Designing a minibinder for type-4 uracil-DNA glycosylase

A phenylalanine sits in a loop on the surface of type-4 uracil-DNA glycosylase, its greasy ring surrounded by positively charged arginines. This DNA repair enzyme is our target, and the binder is a helical protein of 88 residues.

Target sequence: MEELREVLKRCRRCRLWQVGLNTVVGEGPVPSEIMLVGQNPGAEEDVVGRPFVGRAGRFLDGVLSENGFCRSELYVTNVVKHRTPRNRIPKQDEVAACMPYLMQEIVLVKPKIVVLMGRIAWQVPRASRAFYVETFHPSAAMRFPRVRRRFVSDFRRLKSLFNST

Starting binder: SFDELKDQLEEIIDEYIDKGEDIDDEFLEEQFEKIKKVTEKAGLDQEEVAEDVKQAKEVIEEDPENKSQILAQFVDYIEDMVEEAENN

All the structures and outcomes here are computed, and none comes from an experiment. Each step makes one edit to the binder and compares the result with the baseline, the best design so far.

1. Q: Binder Gln69, on helix 4, hydrogen-bonds to target Gln39 and the backbone of Asn87. Is Q69E expected to raise or lower affinity? A: Neither, so Gln69 stays. Glu69 keeps the Gln39 bond and trades the other for a salt bridge to target Arg143, apparently an even exchange.

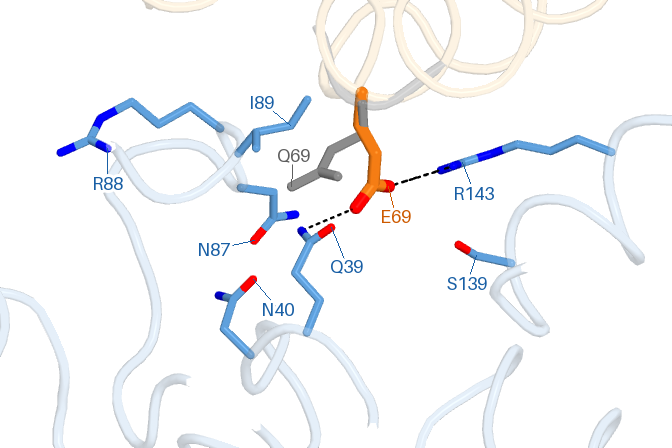
Q69E near target Gln39, Asn87 and Arg143, with the old side chain gray, the new one orange and target residues blue. In every panel, a dashed line is a polar contact in that particular model; the text follows the consensus of the predictions, so the two can differ.

2. Q: Binder Gln55, on helix 3, rests against target Pro145. What happens to binding with Q55Y? A: Predicted binding increases, and this becomes the baseline. Tyr55 lies against target Phe144 and Pro145 and hydrogen-bonds to the Arg143 backbone. Its broad ring probably covers this loop better than glutamine can. Elsewhere, binder Ile17 gains contact with target Lys91.

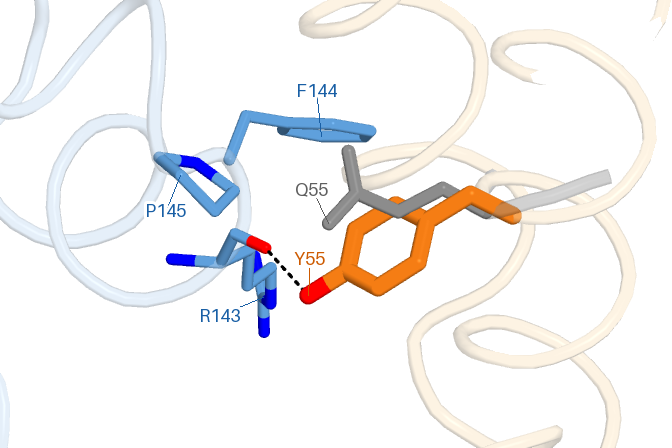
Q55Y beside target Arg143, Phe144 and Pro145.

3. Q: Asp22, in a binder loop, only grazes target Arg86. Would D22L hurt the binder's grip? A: No, predicted binding holds steady, and Asp22 stays. Leucine grazes the same arginine, likely too lightly for the lost charge to matter.

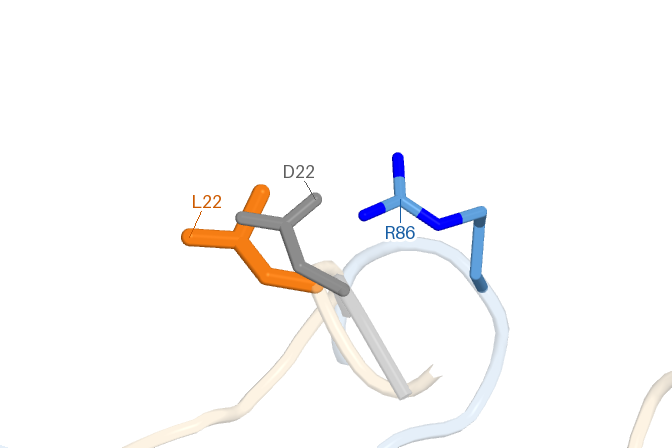
D22L near target Arg86.

4. Q: Binder Glu84, on helix 4, pairs with target Arg150 in the starting design but has no stable contact in the baseline. Which is predicted to bind more tightly, E84T or the baseline? A: They look equivalent, and the baseline stands. Thr84 just brushes Arg150, so little seems to be gained or lost.

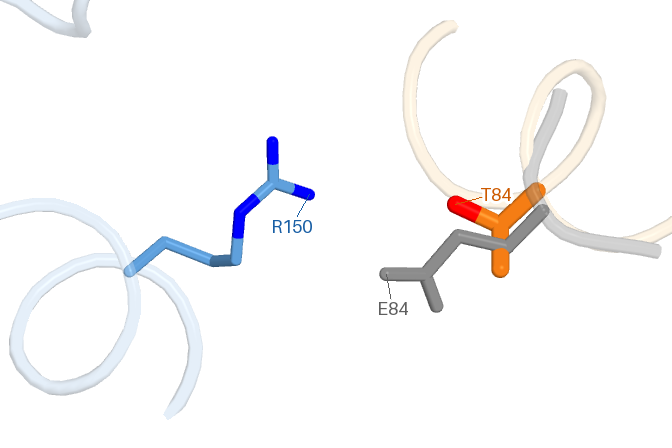
E84T near target Arg150.

5. Q: E84L puts a hydrophobic side chain in place of that same unengaged glutamate. Is it a stronger binder in the model? A: No, an equivalent one, and the edit is dropped. Leu84 finds no lasting contact either.

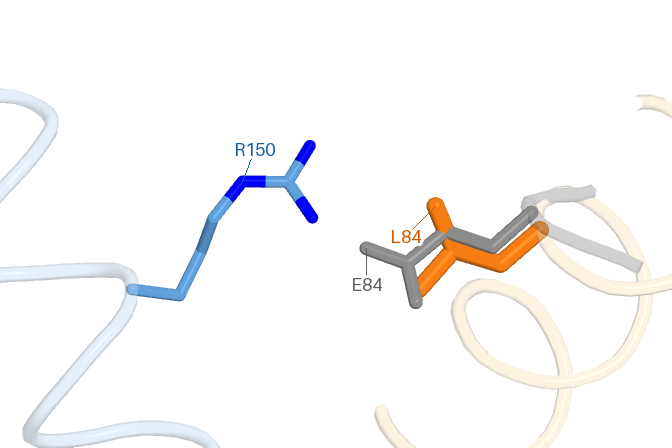
E84L near target Arg150.

6. Q: E84D keeps the free glutamate's charge on a shorter side chain. Does it give the target a stronger predicted partner? A: No, an equivalent one, so Glu84 remains. Asp84 does form a salt bridge with target Arg150, but at the rim of an interface, competition from water may leave such a pair worth little.

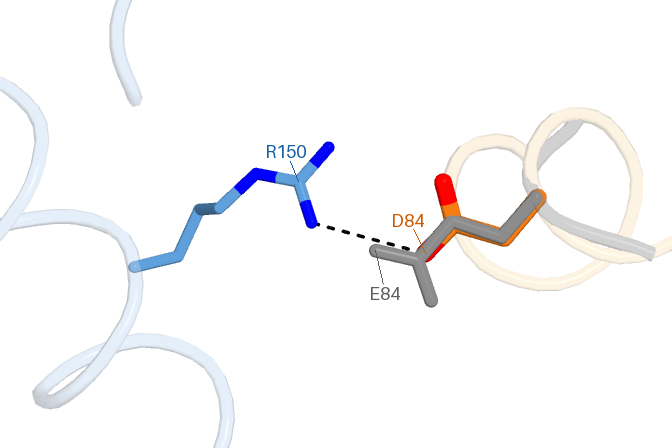
E84D beside target Arg150.

7. Q: Binder Ile17, on helix 1, leans on target Ile89 and Lys91. Is I17W expected to enhance or reduce affinity? A: Neither, and Ile17 stays. Trp17 reaches target Ile89, Gln92, Arg119 and Ile120 and hydrogen-bonds to the Pro90 backbone. The contacts don't explain why this wider footprint brings no gain.

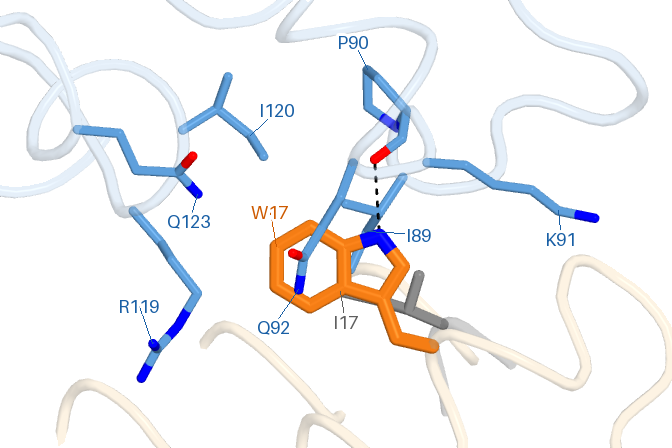
I17W among target Ile89, Pro90, Lys91, Gln92, Arg119 and Ile120.

8. Q: Binder Tyr77, on helix 4, lies against target Arg146 and Val147 and hydrogen-bonds to that arginine. What happens with Y77N? A: Predicted binding decreases, and the edit is rejected. The binder adopts a different pose, with Asn77 against target Asn87 and Arg88 and hydrogen-bonded to the Arg86 backbone. A short polar side chain probably lacks the nonpolar surface that supports the original arrangement.

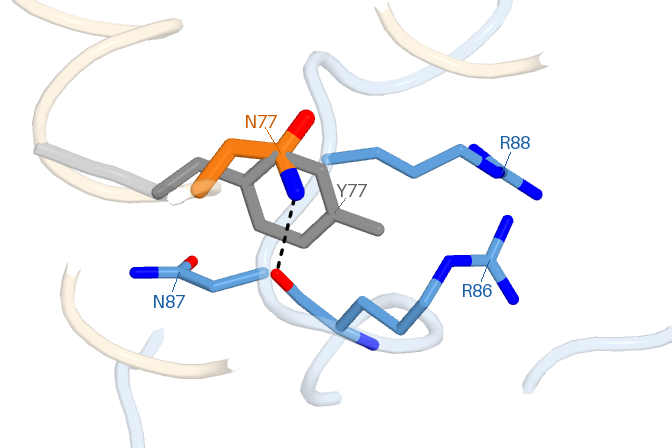
Y77N with target Arg86, Asn87 and Arg88, the old binder laid onto the new pose.

9. Q: Glu65, in a binder loop, makes glancing contact with target Arg86. Would E65T loosen the binder's hold? A: No, binding is expected to stay level, and the baseline is unchanged. Thr65 only skims target Arg86 and Asn87, which suggests a peripheral position.

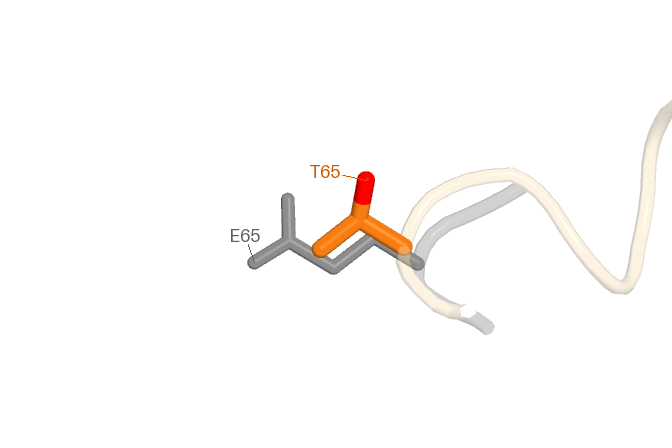
E65T, with no target residue close enough to be drawn.

10. Q: Binder Asp80, on helix 4, touches target Phe136 and forms a salt bridge with Arg150. Which has the tighter modelled binding, D80S or the baseline? A: Neither, so Asp80 stays. Ser80 hardly reaches either partner, another hint that pairing with Arg150 adds little.

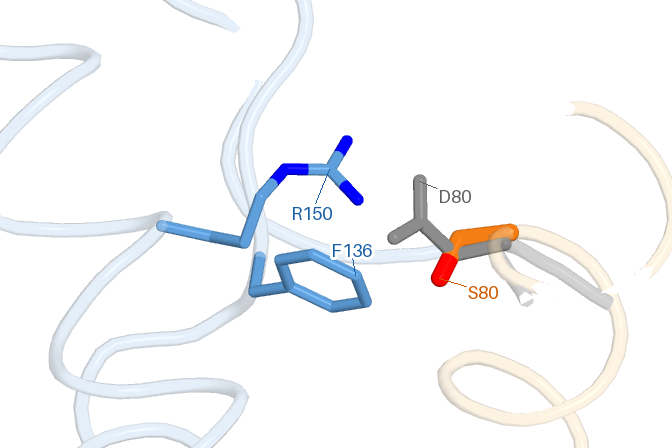
D80S near target Phe136 and Arg150.

11. Q: Binder Ile70, on helix 4, nestles against target Arg143 and Phe144. Is I70S a stronger binder than the baseline? A: No, it is predicted to be far weaker, and Ile70 stays. Ser70 hydrogen-bonds to Arg143 but loses the close fit against both residues. That bond seems a poor substitute for burying the phenylalanine ring and the arginine's hydrocarbon stem.

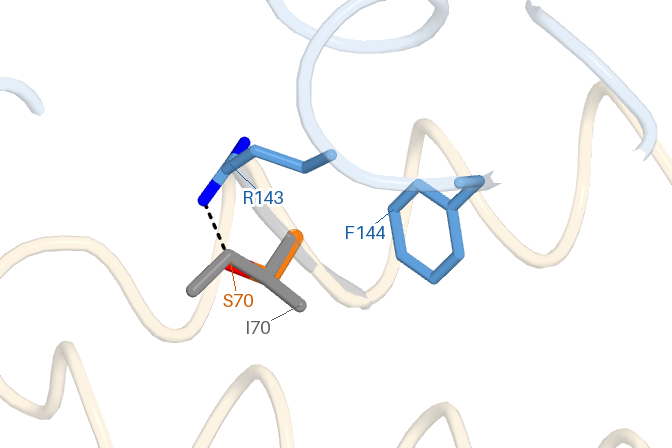
I70S beside target Arg143 and Phe144.

12. Q: Binder Asp76, on helix 4, sits against target Arg119 and Trp122, forming a salt bridge with the arginine. Does D76G give the target a stronger partner? A: No, a weaker one by prediction, so Asp76 is kept. Gly76 has no steady contact. The lost charge pair and packing may both matter, as may glycine's tendency to destabilize helices.

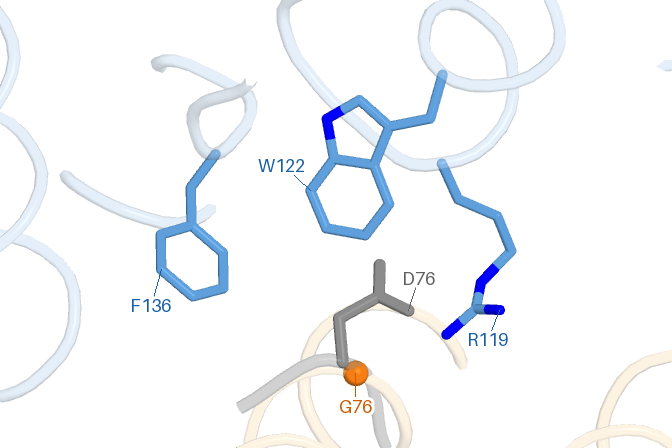
D76G near target Arg119, Trp122 and Phe136.

13. Q: Binder Met81, on helix 4, lightly brushes target Arg146. Is M81E expected to raise or lower affinity? A: Neither, and Met81 stays. Glu81 makes no lasting contact, so placing an acid near an arginine does not guarantee a salt bridge.

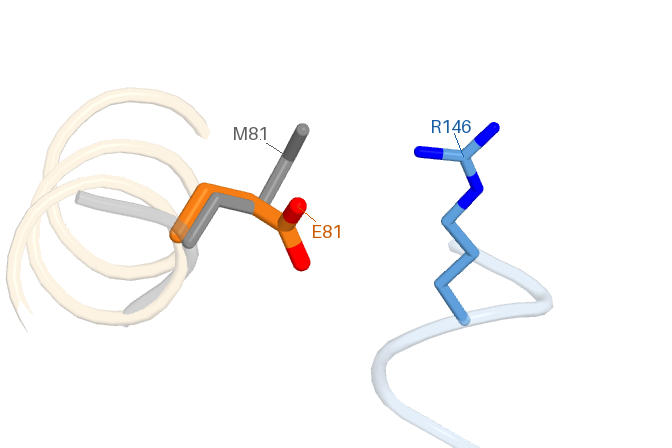
M81E near target Arg146.

14. Q: Binder Ile17 still rests on target Ile89 and Lys91. What happens if I17V trims it? A: Predicted binding stays put, as does the baseline. Val17 keeps both contacts, so a modest hydrophobic side chain appears sufficient.

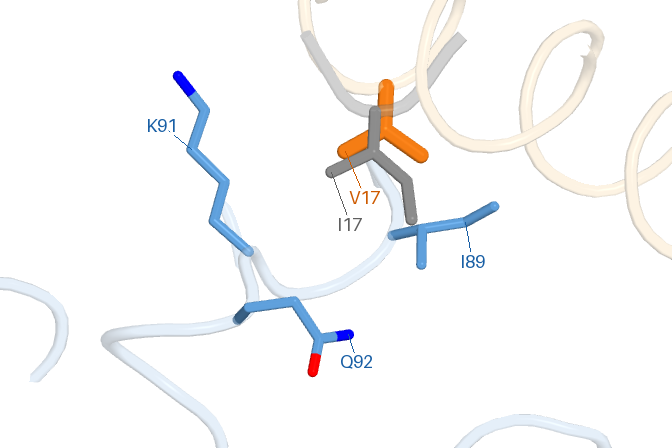
I17V beside target Ile89, Lys91 and Gln92.

15. Q: Binder Tyr77 offers its ring to target Arg146 and Val147, plus a hydrogen bond to the former. Would Y77M hurt the grip? A: No, it is predicted to improve it, and this becomes the baseline. Met77 loses the hydrogen bond but keeps both neighbors and adds target Phe144. Binder Gln73 also meets Phe144, while target Arg146 gains a salt bridge from binder Asp80 and contact with binder Met81. Taken with Y77N, this suggests the position needs nonpolar reach, which flexible methionine supplies with a better fit.

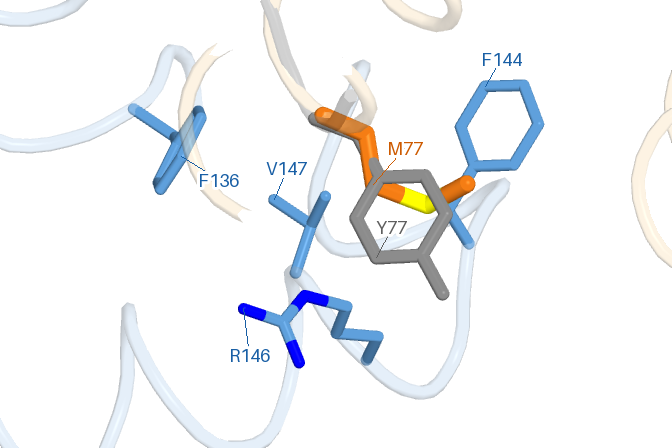
Y77M among target Phe136, Phe144, Arg146 and Val147.

16. Q: Binder Ile13, on helix 1, presses against target Arg119. Which is computed to bind more tightly, I13V or the baseline? A: They look equivalent, and Ile13 stays. Val13 holds the same contact, so the extra carbon seems dispensable.

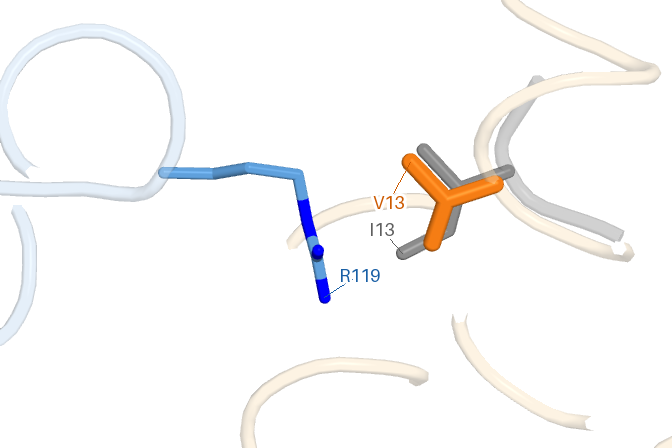
I13V beside target Arg119.

17. Q: Binder Tyr16, on helix 1, touches target Ile89 in the starting design but has no stable contact in the baseline. Is Y16I a stronger binder? A: Yes, it is predicted to be stronger, and the edit is kept. Ile16 only grazes Ile89. Binder Asp18 gains a backbone hydrogen bond to target Lys91, while binder Ala72 loses contact with Ile89. Helix 1 may settle differently, but the contacts don't clearly explain the gain.

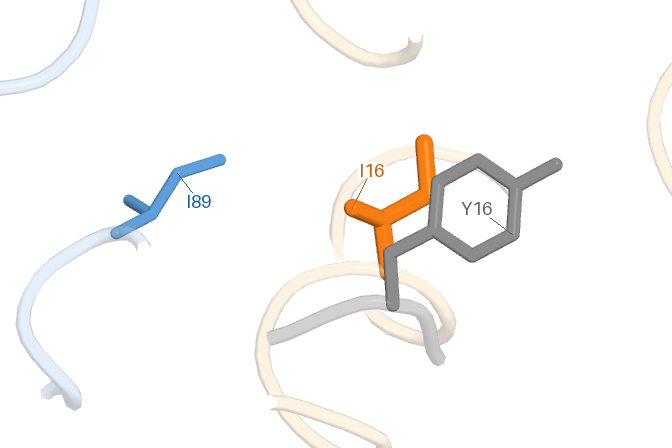
Y16I near target Ile89.

The best design overall is Y16I/Q55Y/Y77M, which is predicted to bind far better than the start and has a confidently modelled interface.

Final binder: SFDELKDQLEEIIDEIIDKGEDIDDEFLEEQFEKIKKVTEKAGLDQEEVAEDVKYAKEVIEEDPENKSQILAQFVDMIEDMVEEAENN

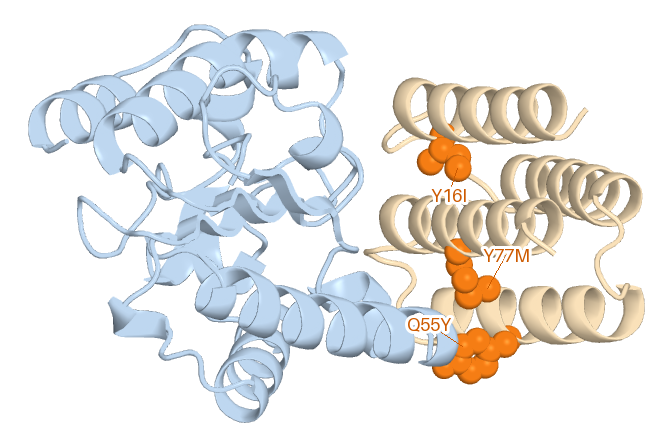
The final complex, with the target pale blue, the binder pale orange and the Y16I/Q55Y/Y77M side chains as orange spheres.

So what does this target want? The predictions favor nonpolar cover for its stretch from Arg143 to Val147, centered on Phe144. On the binder, that means an aromatic ring such as Tyr55, a hydrophobic side chain such as Ile70 and a long, flexible nonpolar one such as Met77. They also favor keeping binder Asp76 against target Arg119 and Trp122. On helix 1, isoleucine is preferred to tyrosine at position 16, while valine suffices at 13 and 17.

The predictions argue against small polar side chains at binder positions 70 and 77, and against glycine at 76. Despite the target's many arginines, changing the charge at binder positions 22, 65, 69, 80, 81 or 84 leaves predicted binding about the same, as does extra bulk at 17.